# Mutating a nanobody against an immunity repressor

The target is an immunity repressor, and the binder is a nanobody (VHH). The site spans a helix of the target and nearby strands and loops.

Target sequence: MTAQGMTIYEPFTLGRLIKNLRDLPPDTKVRGLDGIVHSYRGWYERNATTPTGLVNTAGDLADFYQSDIGETMGGWKGGDYIISADELIYYADYGDSGPLIIGLEPTEDDGTYTPVLLADRHYLL

Starting nanobody: QVQLQESGGGLVQPGGSLRLSCIASGRSVDDYFMGWFRQVPGKERTFVSGIKPGGDKTYYVNSVKGRFTISRDRAKNTVYLQMNSLKPEDTAVYYCAAIDTGIGPYYWGQGTQVTVSS

A model of the two together, with the target as the first chain:
């Protein structure tokens, strides 16, 4: 939401993504998310989810992402990391760069929800 | 590159059971997120169930939870979908998929028809 001509955005943590999915009717169609978390470019404690063309329901996706919390994911430089709801979530294949997820919005063509992505890969704090 | 072959589909009455098999060749089923999808004519192919590489974490869409069980037999390089308490709404072509958790495409089998009808 924009105030005073400045964009104030709140990038999604994994937990916020789950909450936003839960806020939708559970049978709501969502394109572009698969419910599977992996490390972002193998970086320590950063979440990512792979871009996909698949359609799943909001309820199923929320359950899938919730079930990932506490599971182990590997880093690029070695070591195992525990998936945390409190870390930001990127939209990227394993090993690739990609944008932060900042929202979920319906498409104009069929009303199917899709992730809203920050074009800038770095959040300016 | 992995190649996948489904089997075990058929005609069954409501409340019945079927076990689908997906035999992989070329690569281990443990190298991929292995999934089952289904498709009704005129509709999109939809996810049903999956199992992570390394063997322990499974996923089920809510419409099949408690009725379907995905499993893996590494010695036979095979993934199974045990389908119990089948309903007419489970009627579809079922596809096995190998999904690379890194970069790469989905690898699909040819599909097997499941028909639940009285």
């Amino acid at each position: 939401m924009t105030a005073q001509g400045m964009t104030i955005y709140e990038p999604f943590t994994l937990g916020r993504l789950i909450k936003n999915l839960r806020d939708l009717p559970p049978d709501t169609k969502v394109r572009g998310l698969d419910g599977i978390v992996h490390s972002y470019r193998g970086w320590y404690e950063r979440n990512a989810t792979t871009p996909t063309g698949l359609v799943n329901t909001a309820g199923d996706l929320a359950d899938f992402y919730q079930s990932d919390i506490g599971e182990t994911m590997g880093g690029w430089k070695g070591g195992d990391y525990i998936i945390s709801a409190d870390e930001l979530i990127y939209y990227a294949d394993y090993g690739d760069s990609g944008p932060l997820i900042i929202g979920l919005e319906p498409t104009e063509d069929d009303g199917t929800y899709t992730p809203v992505l920050l074009a800038d890969r770095h959040y300016l704090l | 590159q992995v190649q996948l072959q489904e089997s075990g589909g058929g005609l069954v009455q409501p409340g019945g059971s079927l076990r689908l098999s997906c035999i992989a060749s070329g690569r281990s089923v443990d190298d991929y997120f292995m999934g089952w999808f289904r498709q009704v004519p005129g509709k999109e192919r939809t996810f049903v169930s999956g199992i992570k590489p390394g063997g322990d974490k499974t996923y089920y869409v809510n419409s099949v939870k408690g009725r379907f069980t995905i499993s893996r037999d590494r010695a036979k390089n095979t993934v199974y979908l045990q389908m119990n308490s089948l309903k007419p709404e489970d009627t579809a072509v079922y596809y096995c998929a190998a999904i690379d958790t890194g970069i790469g495409p989905y690898y699909w089998g040819q599909g097997t028809q499941v028909t639940v009808s009285s």

Residues are numbered sequentially along each chain, not by an antibody scheme. All structures and binding effects here are computed predictions, and none has been measured.

The target's helix presents Phe64 among the polar Asp60, Asp63, Ser67 and Asp68. Initially, binder Phe47 and Tyr59 rest against Phe64, while binder Lys57, Tyr59, Asn62 and Lys65 make polar contacts along the helix. Elsewhere, binder Phe33 meets target Ile36, and binder Phe37 and Tyr106 meet target Leu54.

Each trial mutates the template, meaning the best design so far, and is ranked against it.

## Trial 1: tyrosine 106 to tryptophan

Tryptophan at this CDR3 position ranks worse, so the template stays. Either ring lies against target Leu54, and binder Lys52 gains a hydrogen bond to the backbone of target Val37. These contacts do not explain the decline.

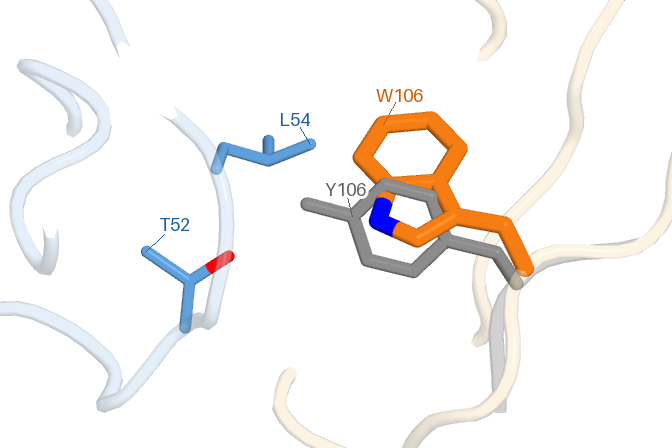
Tyrosine 106 (gray) to tryptophan (orange), with target Thr52 and Leu54 (blue). Each close-up shows one of several predicted models, with close polar atoms joined by dashes; the description keeps to bonds found in a majority of the models.

## Trial 2: isoleucine 103 to leucine

With leucine here in CDR3, predicted affinity increases, and the variant becomes the template. Both isomers only graze target Asp93, so no new contact accounts for the gain. Leucine's different branching may suit the loop's shape.

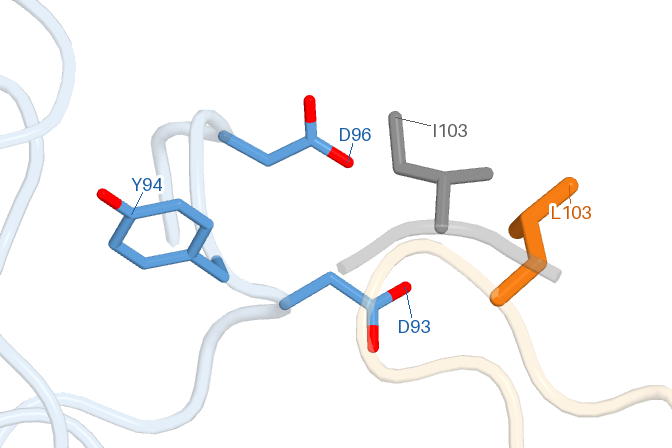
Isoleucine 103 to leucine, with target Asp93, Tyr94 and Asp96.

## Trial 3: lysine 52 to arginine, proline 53 to glutamate

This CDR2 pair ranks better, and both mutations are kept. Lysine only brushes target Ile36, Val37 and Thr72, whereas arginine hydrogen-bonds to the Val37 backbone and leans on target Met73. Neither residue at 53 makes a lasting contact. Arginine's reach and extra donors plausibly help, but the two effects cannot be separated.

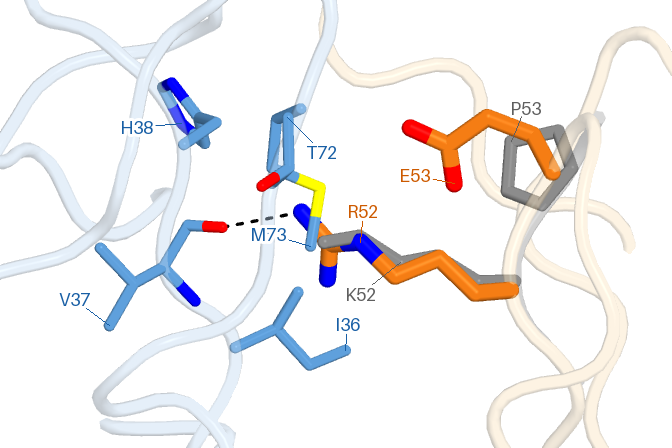
Lysine 52 to arginine and proline 53 to glutamate, with target Ile36, Val37 and Met73.

## Trial 4: phenylalanine 33 to tyrosine, lysine 57 to arginine

Predicted affinity decreases sharply, and the pair is dropped. Position 33 in CDR1 still meets target Ile36. In CDR2, Lys57 hydrogen-bonds to target Ser67 and lies along Ser67 and Glu71. Arginine bonds to the Ser67 backbone, keeps Glu71 and adds a salt bridge to target Asp68. Nothing here clearly explains the loss.

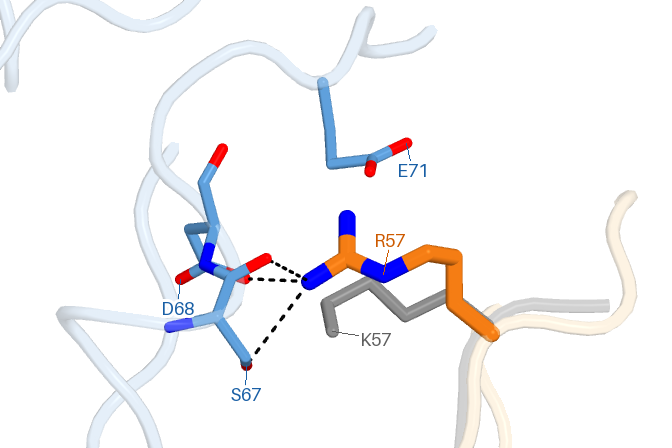
Lysine 57 to arginine, with target Ser67, Asp68 and Glu71.

## Trial 5: tyrosine 59 to phenylalanine, threonine 101 to aspartate

Together these rank far worse and are discarded. The template's Tyr59, in CDR2, sits against target Ile36 and Phe64 and hydrogen-bonds to Asp68, while Thr101, in CDR3, skims target Thr50, Asp93 and Tyr94. The variant cannot be placed reliably. Either the missing hydroxyl or a new negative charge near Asp93 could be responsible.

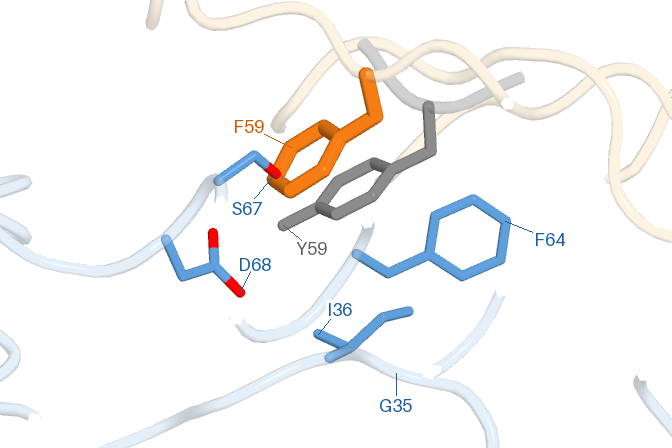
Tyrosine 59 to phenylalanine, with target Ile36, Phe64 and Asp68.

## Trial 6: tyrosine 59 to isoleucine, glycine 102 to isoleucine

The two isoleucines rank far worse, leaving the template unchanged. Their variant has no dependable binding geometry. Isoleucine cannot hydrogen-bond to target Asp68, and it may crowd CDR3 where Gly102 lightly touches target Tyr94.

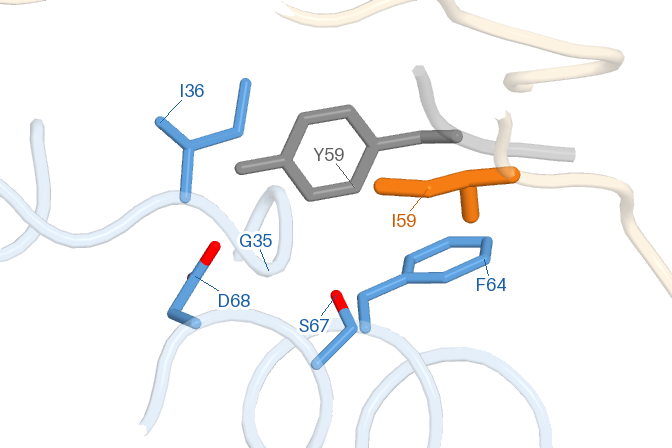
Tyrosine 59 to isoleucine, with target Ile36, Phe64 and Asp68.

## Trial 7: tyrosine 59 to alanine

Alanine alone greatly decreases predicted affinity and is not kept. The nanobody's placement becomes uncertain. A methyl group presumably cannot replace a ring that spans target Ile36 and Phe64 and holds a hydroxyl to Asp68.

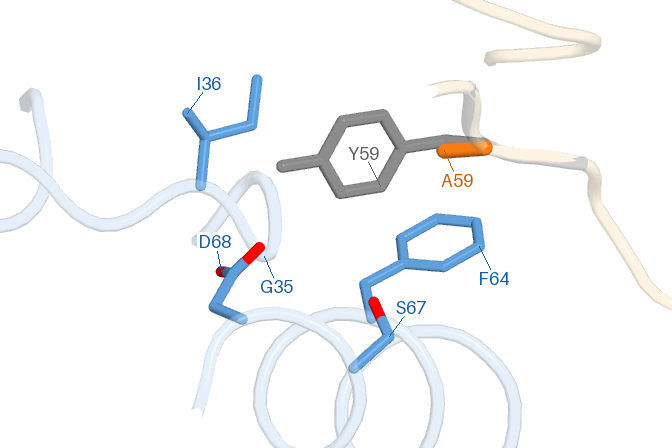
Tyrosine 59 to alanine, overlaid on the template's pose, with target Ile36, Phe64 and Asp68.

## Trial 8: tyrosine 59 to methionine

Methionine ranks far worse, so tyrosine stays. It retains the contact with target Phe64 but loses Ile36 and Asp68. Binder Arg52 and Lys57 gain salt bridges to target Asp68 and Glu71, respectively, and binder Tyr106 gains a hydrogen bond to target Asp34. These apparently do not make up for the tyrosine.

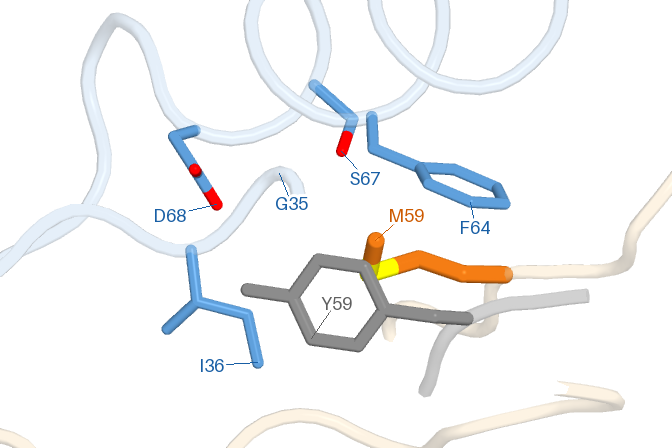
Tyrosine 59 to methionine, with target Ile36, Phe64 and Asp68.

## Trial 9: tyrosine 59 to glycine

Glycine brings a large decrease in predicted affinity and is rejected. No reliable complex emerges, probably because no side chain remains to reach target Ile36, Phe64 or Asp68.

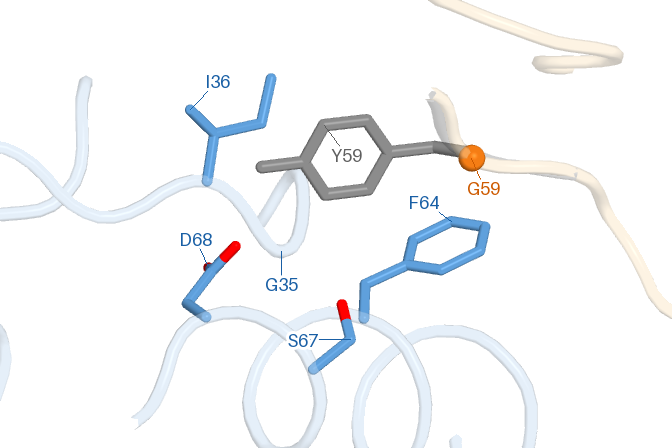
Tyrosine 59 to glycine, overlaid on the template's pose, with target Ile36, Phe64 and Asp68.

## Trial 10: glycine 102 to alanine

The alanine variant ranks far worse, and the template stands. A faint contact with target Tyr94 gives way to an equally faint one with Asp93, which explains little. CDR3 may need glycine's small size or backbone freedom here.

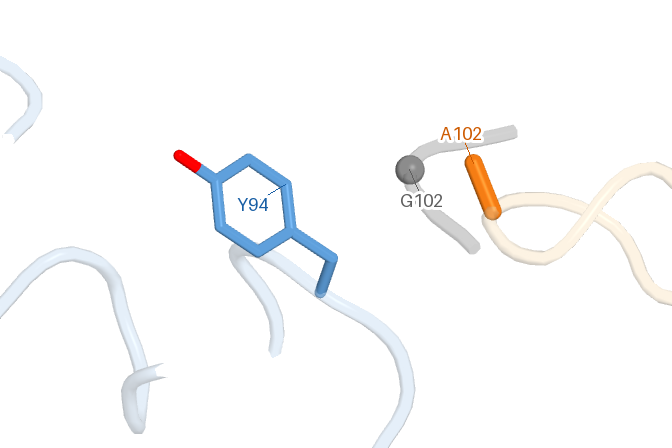
Glycine 102 to alanine, with target Tyr94.

## Trial 11: lysine 57 to proline, tyrosine 106 to lysine

Predicted affinity decreases steeply, and neither mutation is kept. In the template, Lys57 engages target Ser67 and Glu71, and Tyr106 touches target Leu54 and hydrogen-bonds to target Thr52. The variant's pose is unresolved. Proline may distort CDR2, though the new lysine could also contribute.

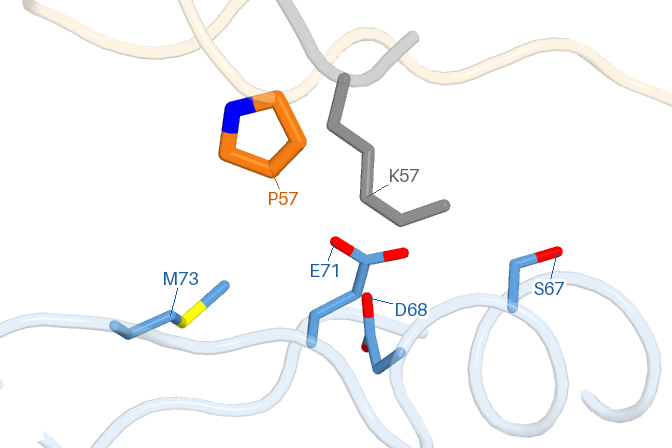
Lysine 57 to proline, with target Ser67, Asp68 and Glu71.

## Trial 12: lysine 57 to threonine, tyrosine 59 to valine

This combination ranks far worse and is set aside. It yields no trustworthy pose. Both replacements are short and branched, so they may fall short of target Ser67, Glu71 and Asp68, which the longer originals reach.

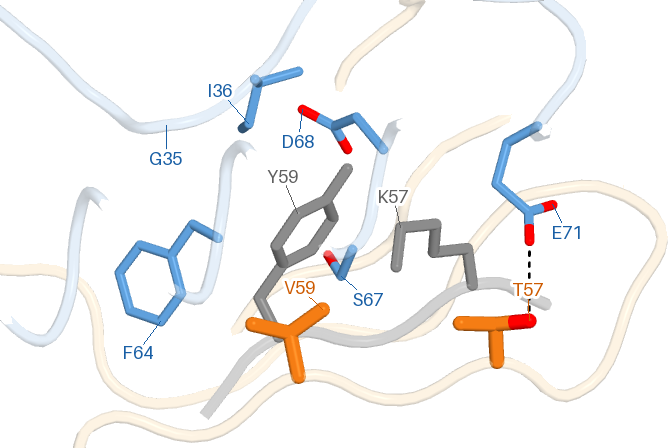
Lysine 57 to threonine and tyrosine 59 to valine, with target Phe64, Ser67, Asp68 and Glu71.

## Trial 13: tyrosine 106 to asparagine

Asparagine increases predicted affinity and joins the template. It gives up tyrosine's contacts with target Thr52 and Leu54 and makes no stable ones itself. Elsewhere, binder Arg52 loses target Met73 but gains a salt bridge to Asp68, and binder Leu103 settles against target Asp93 and Tyr94. The smaller residue may let the loops sit more favorably, which would also fit tryptophan's result.

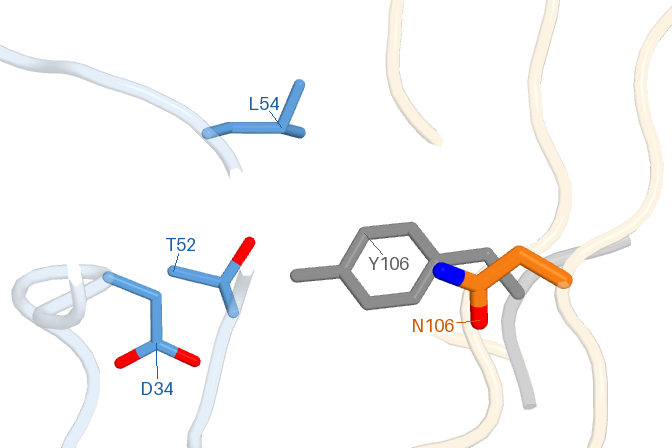
Tyrosine 106 to asparagine, with target Asp34, Thr52 and Leu54.

## Trial 14: phenylalanine 33 to asparagine

Here asparagine ranks far worse and is dropped. It still meets target Ile36, but packing is lost between binder Tyr59 and target Asp68, and between binder Leu103 and target Tyr94. A small amide probably covers hydrophobic Ile36 less well, loosening the wider interface.

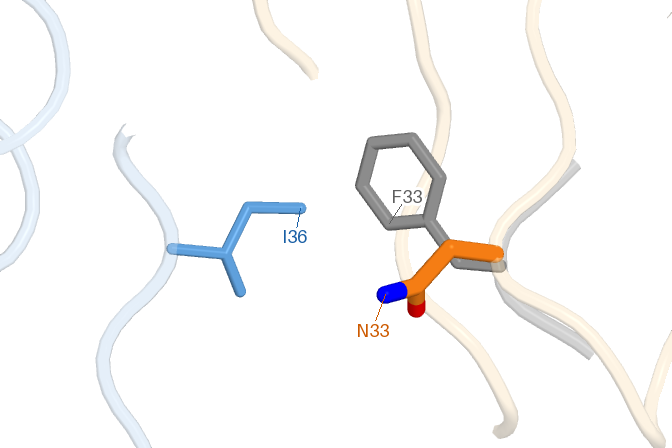
Phenylalanine 33 to asparagine, with target Ile36.

## Trial 15: tyrosine 59 to phenylalanine

On its own, this mutation sharply decreases predicted affinity, so the template keeps tyrosine. The complex can no longer be modelled with confidence. Only the hydroxyl is removed, which suggests that its hydrogen bond to target Asp68 is central.

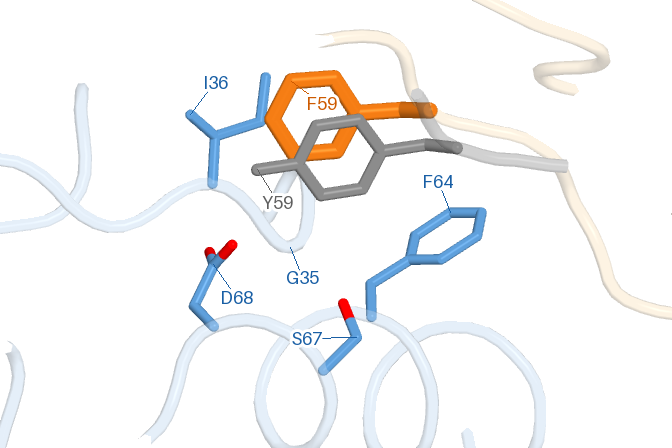
Tyrosine 59 to phenylalanine, with target Ile36, Phe64 and Asp68.

## Trial 16: phenylalanine 33 to valine, lysine 57 to isoleucine

The double mutant ranks far worse and is not adopted. Its position on the target is uncertain. Valine offers target Ile36 less surface, and isoleucine can neither bond to target Ser67 nor complement the nearby acids. Either could matter.

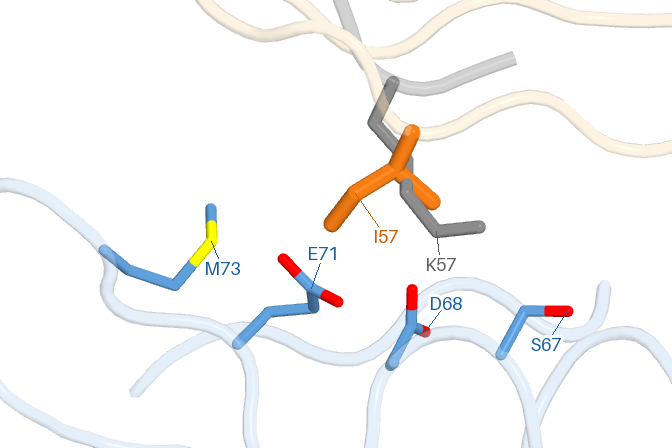
Lysine 57 to isoleucine, with target Ser67, Asp68 and Glu71.

## Trial 17: phenylalanine 33 to tryptophan

Predicted affinity decreases greatly with tryptophan, and phenylalanine stays. No convincing pose is found, perhaps because the double ring is too large for the space beside target Ile36.

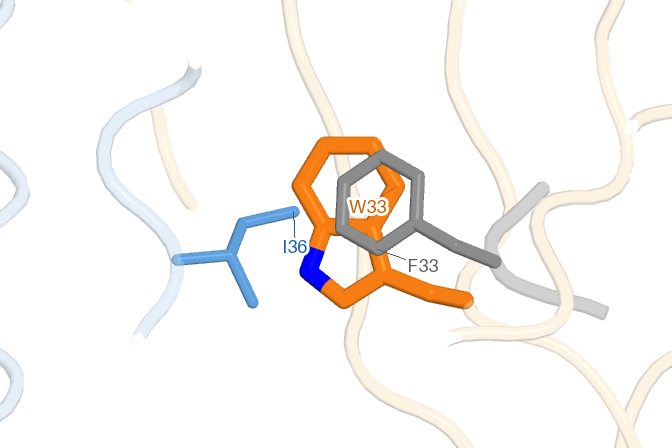
Phenylalanine 33 to tryptophan, with target Ile36.

## Trial 18: phenylalanine 33 to histidine, arginine 52 to tyrosine

These mutations rank far worse and are discarded. Without a reliable pose, the cause is unclear. Histidine is a more polar partner for target Ile36, while tyrosine cannot form arginine's salt bridge to target Asp68 and may miss the target's Val37 backbone.

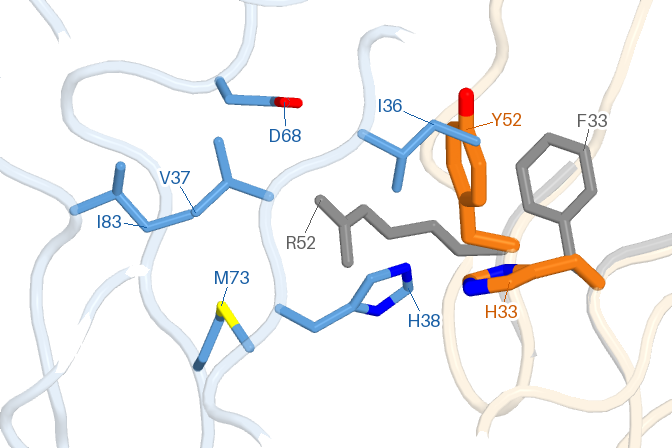
Phenylalanine 33 to histidine and arginine 52 to tyrosine, overlaid on the template's pose, with target Ile36, Val37 and Asp68.

## The final design

The best design is the template from trial 13, which ranks far better than the start and has a confidently predicted interface. It carries lysine 52 to arginine, proline 53 to glutamate, isoleucine 103 to leucine and tyrosine 106 to asparagine.

Final nanobody: QVQLQESGGGLVQPGGSLRLSCIASGRSVDDYFMGWFRQVPGKERTFVSGIREGGDKTYYVNSVKGRFTISRDRAKNTVYLQMNSLKPEDTAVYYCAAIDTGLGPNYWGQGTQVTVSS

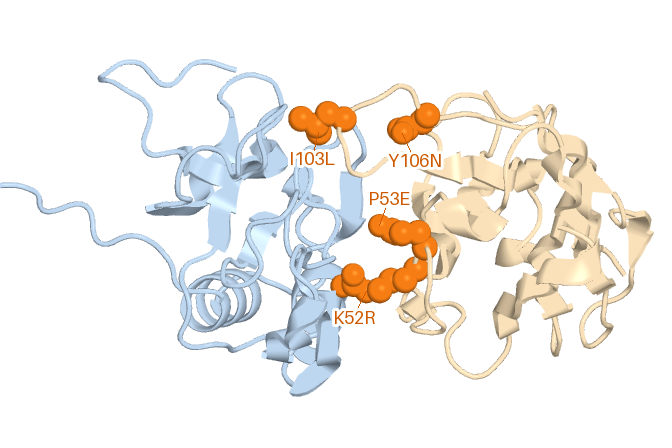
The final complex, with the target pale blue, the binder pale orange and the mutated side chains as orange spheres.

## What this target wants from a binder

The predictions favor a binder that covers target Ile36 and Phe64 with aromatic rings and offers hydrogen-bond donors and positive charge to the acidic helix. Binder Tyr59 supplies both ring and hydroxyl, and Phe33 appears to need a nonpolar ring of its present size. Binder Arg52 links target Val37 and Asp68, and binder Lys57 reaches target Ser67 and Glu71, though neither position is mutated alone.

The framework contributes untested contacts: binder Phe37 with target Leu54, Phe47 with target Phe64, Glu44 with target Arg31, Val61 with target Asp60, and Asn62 with target Asp60 and Asp63.

In CDR3, the predictions favor glycine at 102, leucine at 103 against target Ala92, Asp93 and Tyr94, and asparagine over a large aromatic at 106. They argue against replacing binder Tyr59 or Phe33, enlarging Gly102, or assuming that an extra salt bridge makes a better design.